# Designing a minibinder for mouse Ly6I

The site on the UPAR/Ly6 domain of mouse lymphocyte antigen 6I (Ly6I) posed a mixed chemical problem. Aromatic rings and prolines lay among polar and charged side chains, so a binder had to cover greasy surface without stranding groups that would otherwise hydrogen-bond with water.

Target sequence: LECYQCYGVPFETSCPSFTCPYPDGFCVAQEEEFIANSQRKKVKSRSCHPFCPDEIEKKFILDPNTKMNISCCQEDLCN

Starting minibinder, 84 residues: QPYHYFNLNLSVDELADIVIELLRQENFFYATNWFTAYFEKIQNDKTKKEKLRKLLEAFYKREKSKMSKMTKRVVRALIQILKQ

In silico complex, binder last:
């Protein structure tokens, strides 16, 4: 399974690919939007996980001004 | 920004401490991201892989009774790829 890999980069950034080391793993796409100093900032992350992370919204929304979306897929370069 | 590309000059012990603390908090998204980025750097280094595996196995054995079902699943998955 091939996935893109990058962490907290601008949405326009091209991310390199890598081979997912987890058997039956998931390509993961994450988007995070937050407000800093009256400016809306939006970043993306791409990764590979052994399980689709469905509990992350509860753990990462410690700041009410932060929004996070996570999606999973299992096809090459689908994130 | 806690991005792995710029900050992964860590020893195996330092990386394990970060991942273990995130696993205790059930922060699987960040625990897995830290682990996977570091694994990519050390995947051809048998000594570091074995050291990291032993640290995670010790954590699992010591704290298994306190772990949720999902925490156990994640920890076992991380340990498994270090055996390859």
């Amino acid at each position: 399974l091939e996935c893109y890999q990058c962490y907290g980069v601008p949405f326009e950034t091209s991310c390199p690919s890598f081979t997912c080391p987890y058997p039956d793993g998931f390509c993961v796409a994450q988007e995070e939007e937050f407000i800093a100093n009256s400016q809306r900032k939006k970043v993306k992350s791409r990764s590979c996980h052994p399980f689709c992370p469905d509990e992350i919204e509860k753990k990462f929304i410690l700041d009410p001004n932060t929004k996070m979306n996570i999606s999973c897929c299992q096809e090459d370069l689908c994130n | 920004q806690p991005y792995h590309y710029f900050n992964l000059n860590l020893s195996v012990d330092e990386l394990a401490d970060i991942v273990i603390e995130l696993l205790r908090q059930e922060n699987f998204f960040y625990a897995t991201n830290w682990f996977t980025a570091y694994f990519e750097k050390i995947q051809n280094d048998k000594t570091k892989k074995e050291k990291l595996r032993k640290l995670l196995e010790a954590f699992y054995k010591r704290e298994k009774s306190k772990m949720s079902k999902m925490t156990k699943r994640v920890v076992r998955a991380l340990i498994q790829i270090l055996k390859q």

Structures and outcomes alike came from computer prediction, with nothing measured at the bench.

In the starting model, binder helix 2 lay across target Y7, F18, Y22 and H49, while helix 4 met target P21, Y22, P50 and F51. Each trial modified the best design so far, called the current lead, and was compared with it. Below, residues belong to the binder unless marked as the target's.

## Trial 1: F6→P + I81→A

With F6→P + I81→A, predicted affinity rose slightly. In the N-terminal loop, F6 had made no lasting contact, whereas proline rested against target Y7. In helix 4, the smaller A81 still touched target Y22 but no longer reached target P21.

Nearby, Y5 settled against target Y7 and G8 and hydrogen-bonded to target E32, although N33 lost its hydrogen bond to target S47. Proline restricts the backbone and may have helped position the loop, but neither substitution was tested alone. Both were carried forward.

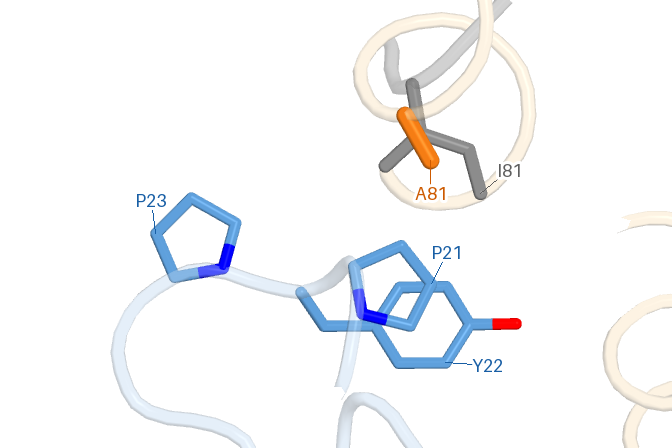
I81→A near target P21, Y22 and P23, with the old side chain gray, the new one orange and target residues blue. Dashes in these pictures mark polar contacts in a single prediction; the text counts only contacts that most of the models share.

## Trial 2: N27→E + F39→L

N27→E + F39→L left predicted affinity about the same. The loop glutamate made fuller contact with target F60 than asparagine had, but brought a negative charge close to target E57, so the effects may have offset each other. In helix 2, leucine covered target P21 as phenylalanine had, suggesting that this contact needed no aromatic ring. The current lead stayed.

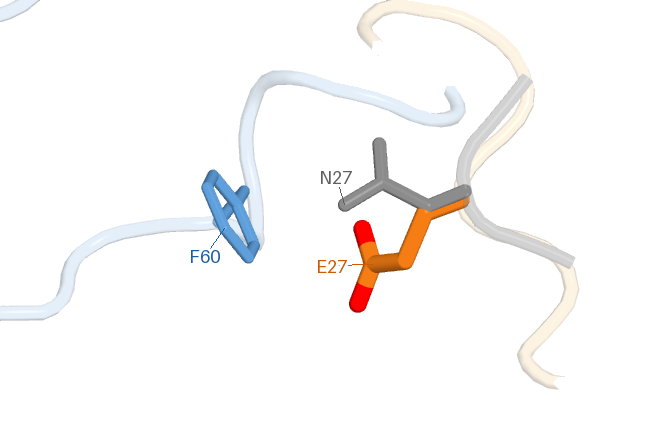
N27→E beside target F60.

## Trial 3: Y5→N + T32→H

After Y5→N + T32→H, predicted affinity fell sharply. Y5 had lain against target Y7 and G8 and hydrogen-bonded to target E32; the shorter asparagine only grazed target Y7. In helix 2, H32 kept threonine's contact with target H49 and added target P50.

Losing the tyrosine's reach could explain the fall, as could forcing a ring into a space suited to threonine. The pair was discarded.

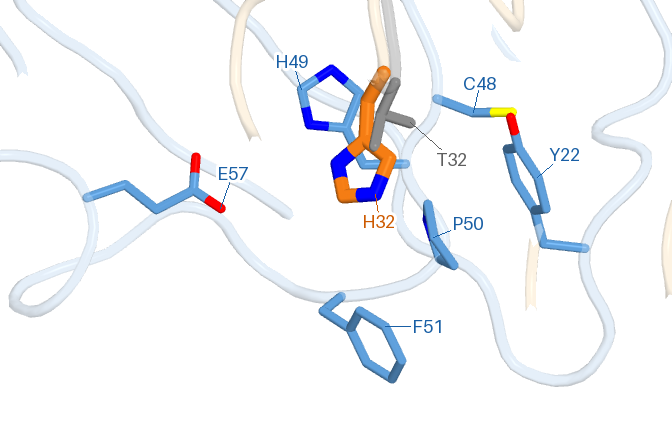
T32→H among target Y22, H49, P50 and F51.

## Trial 4: F28→H + F29→H

F28→H + F29→H made no appreciable difference to predicted affinity. Both positions lay in helix 2. H28 stayed against target E57 and added a hydrogen bond to it. H29 kept target Q30, H49 and I70 as neighbors, lost target P53 and hydrogen-bonded to target Q30. The new polar interactions may have compensated for reduced hydrophobic burial. Neither histidine was kept.

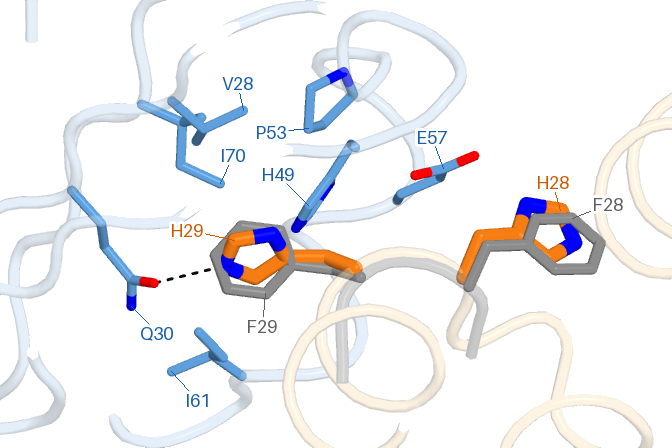
F28→H + F29→H with target Q30, H49, P53, E57 and I70.

## Trial 5: F28→H + R73→I

With F28→H + R73→I, predicted affinity held steady. This time H28 found no consistent partner, where F28 had touched target E57, so the hydrogen bond seen in trial 4 looked unreliable. In helix 4, isoleucine leaned on target F51 as arginine had, which suggested that nonpolar surface could serve there without a positive charge. The current lead was retained.

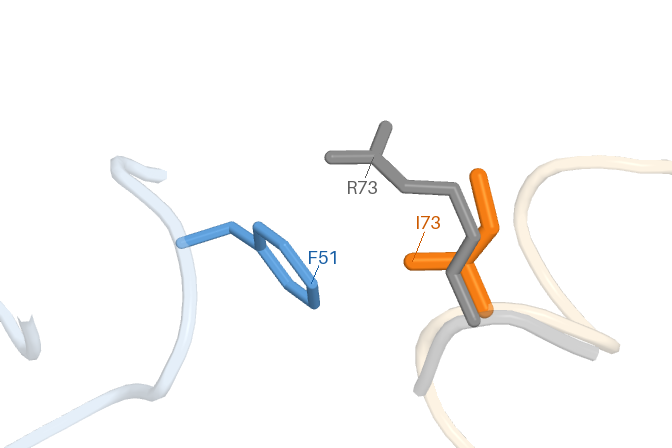
R73→I next to target F51.

## Trial 6: F29→N + M70→A

F29→N + M70→A produced essentially no change in predicted affinity. N29 gave up the ring's contacts with target P53 and I70, but hydrogen-bonded to target Q30 and touched target H49 and K58. In helix 4, A70 lost methionine's contact with target F51 and only brushed target E57.

Y30 also gained a hydrogen bond to target E32. Either the two large side chains were dispensable or the new contacts made up for them. The pair was not adopted.

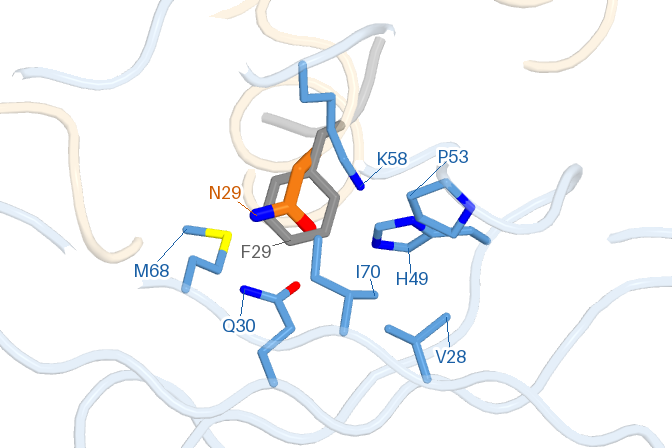
F29→N surrounded by target Q30, H49, P53, K58 and I70.

## Trial 7: Y30→M + T32→S

For Y30→M + T32→S, both in helix 2, predicted affinity decreased. Y30 had lightly touched target Q30, E32, I61 and M68, whereas methionine made no persistent contact. Serine stayed against target H49, hydrogen-bonded to it and also met target F51. Elsewhere, F29 lost target Q30 and N33 lost target Y7.

The extra contacts at position 32 thus did not yield a better design. The tyrosine ring or threonine's methyl group may have helped seat the helix, and both stayed in the current lead.

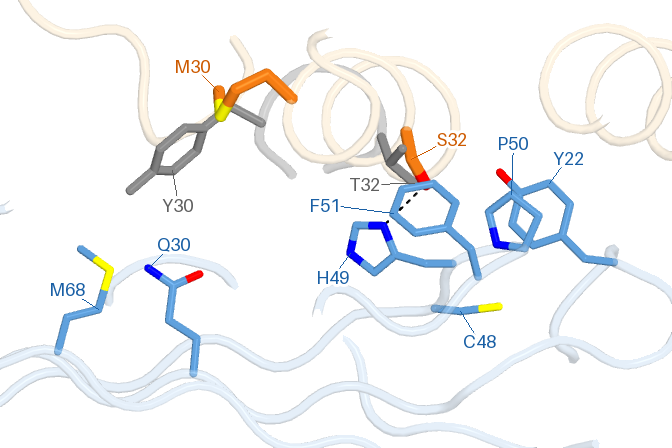
Y30→M + T32→S with target Q30, H49, F51 and M68.

## Trial 8: Y5→R + A77→Y

Y5→R + A77→Y caused predicted affinity to fall. Arginine might have been expected to pair with target E32, but it merely skimmed target Y7 and G8, and tyrosine's hydrogen bond was gone. In helix 4, A77 had fitted against target P50 and F51; tyrosine kept only the proline contact.

R73 also lost target F51 and L78 lost target Y22, as though the larger residue had displaced the helix. Either substitution could have been responsible, and both were dropped.

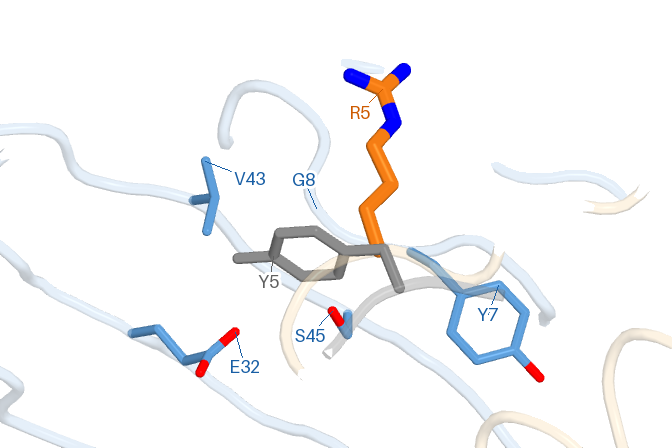
Y5→R near target Y7, G8 and E32.

## Trial 9: E26→R + L56→I

Following E26→R + L56→I, predicted affinity remained level. Loop residue R26 lay more fully against target F60 than glutamate had, while position 56 in helix 3 made no stable target contact in either form. Some contacts slipped elsewhere, including Y5 against target Y7. The charge reversal showed no clear benefit in this pairing, and the current lead stood.

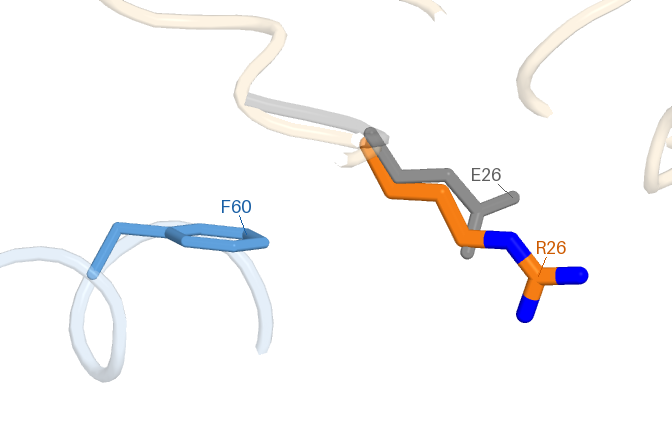
E26→R alongside target F60.

## Trial 10: F35→H + E40→Q

F35→H + E40→Q scarcely moved predicted affinity. In helix 2, H35 preserved phenylalanine's contact with target Y22 and added a hydrogen bond to it. Q40 remained beside target Q5 but lost target F18. Even with a new salt bridge between E26 and target K59, there was no net gain, perhaps because exposed polar interactions compete with water. The substitutions were set aside.

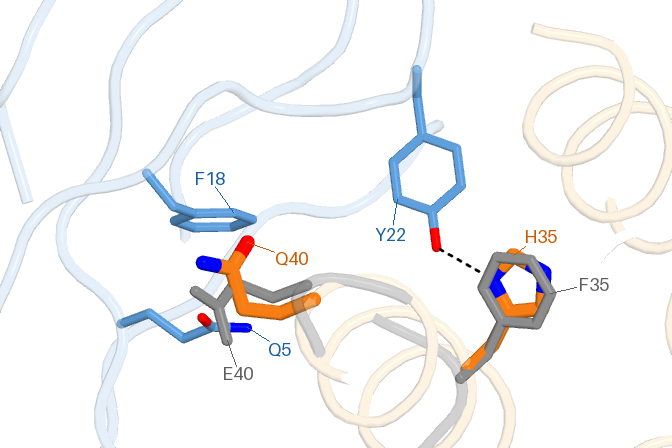
F35→H + E40→Q with target Q5, F18 and Y22.

## Trial 11: P6→W + N27→W

With P6→W + N27→W, predicted affinity was roughly unchanged. W6 kept proline's contact with target Y7 and hydrogen-bonded to that residue's backbone. W27 spread across target K59, F60 and I61, where asparagine had only grazed the phenylalanine.

Meanwhile, Y5 lost target G8 and its hydrogen bond to target E32, and M70 lost target F51. The bulky loop residues appeared to trade old contacts for new ones, and neither was carried forward.

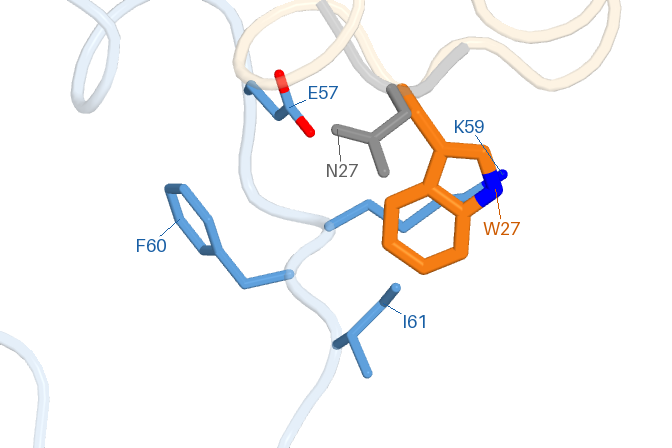
N27→W near target E57, K59, F60 and I61.

## Trial 12: F39→L + M70→K

F39→L + M70→K increased predicted affinity. Leucine again preserved the contact with target P21. At position 70, methionine's contact with target F51 gave way to salt bridges from lysine to target D54 and E57.

A long, positively charged side chain suits that acidic patch. Since F39→L had been part of an unchanged result in trial 2, lysine seemed the likelier contributor, though no variant isolated it. Both substitutions entered the current lead.

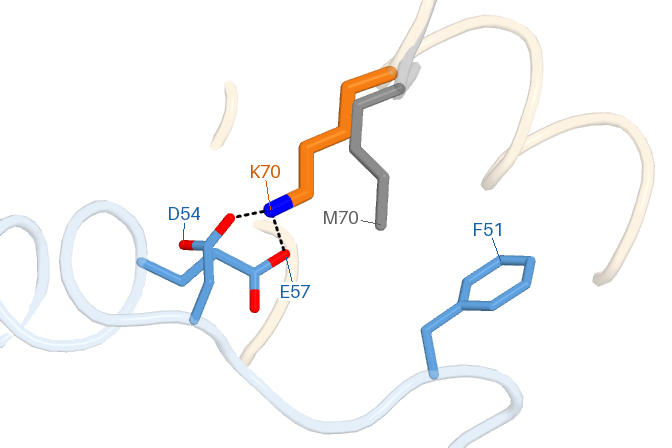
M70→K with target F51, D54 and E57.

## Trial 13: F35→K + V74→W

F35→K + V74→W brought a large decrease in predicted affinity. F35 had rested against target Y22, which lysine hardly reached. In helix 4, tryptophan kept valine's contact with target F51 and extended to target P50, while T36 in helix 2 lost a hydrogen bond to the backbone of target C48.

Replacing a ring with a charge beside target Y22, crowding the surface around target F51, or both could have done the damage. The pair was rejected.

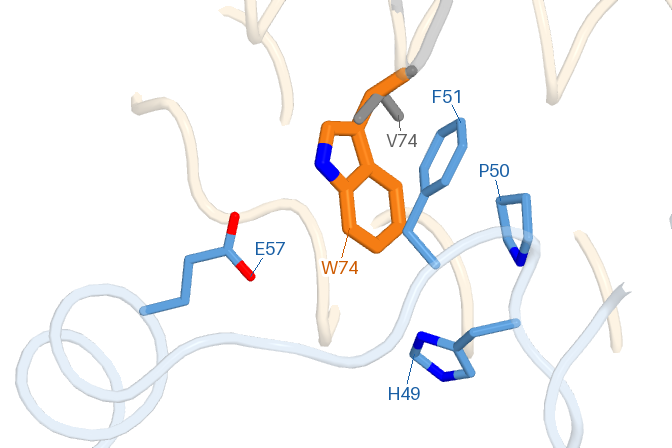
V74→W beside target H49, P50 and F51.

## Trial 14: E40→T + L78→F

With E40→T + L78→F, predicted affinity rose. E40 had touched target Q5 and F18; threonine gave up the latter and hydrogen-bonded to the former. In helix 4, phenylalanine took over leucine's contact with target Y22.

Removing the charge at position 40 had brought no gain in trial 10, so the new hydrogen bond or the pairing of aromatic rings seemed a better explanation, though their shares could not be separated. Both substitutions were kept.

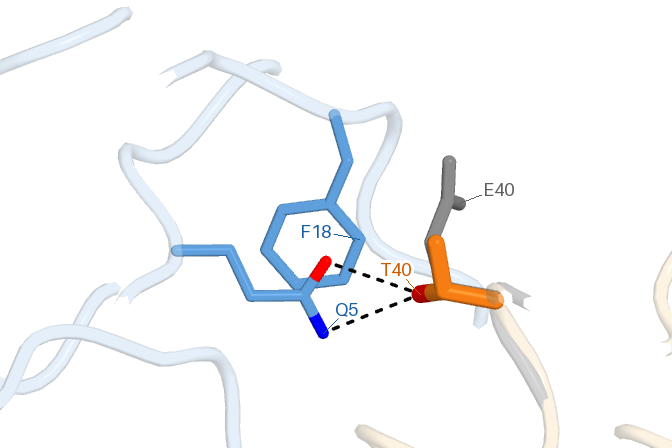
E40→T next to target Q5 and F18.

## What the predictions favored

The best design came from trial 14 and carried F6→P + F39→L + E40→T + M70→K + L78→F + I81→A. Its predicted affinity was far above that of the start, and its interface was modelled with confidence.

Final sequence: QPYHYPNLNLSVDELADIVIELLRQENFFYATNWFTAYLTKIQNDKTKKEKLRKLLEAFYKREKSKMSKKTKRVVRAFIQALKQ

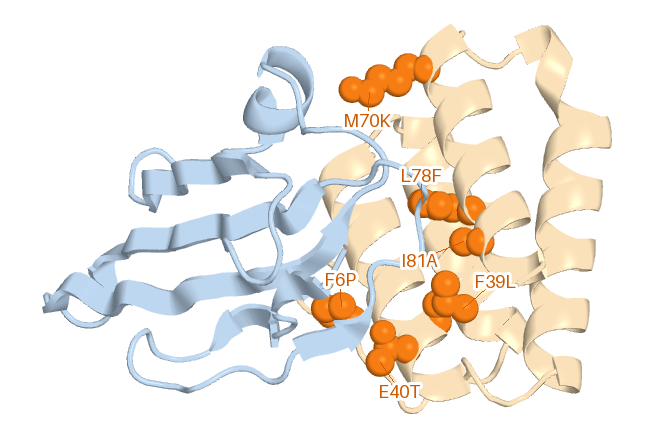
The whole final complex, with the target pale blue, the binder pale orange and side chains that differ from the start as orange spheres.

The predictions favored a helix 2 with compact polar residues facing the target: T32 and N33 at target H49, T36 at target Y22 and T40 at target Q5. Around these, F35 and F78 met target Y22, and L39 covered target P21. Helix 4 placed small V74 and A77 against target F51 and P50, with positive K70 reaching target D54 and E57. In the loop, Y5 and P6 lay against target Y7. Positions 26 to 29 and 73 tolerated quite different side chains.

The changes to avoid were inferred from pairs, so each remained only a suspect: replacing Y5, Y30 or T32, putting lysine at 35, or placing large aromatics at 74 or 77. Overall, the predictions favored rings beside the target's tyrosines, small residues against target P50 and F51, and a positive charge at the acidic patch.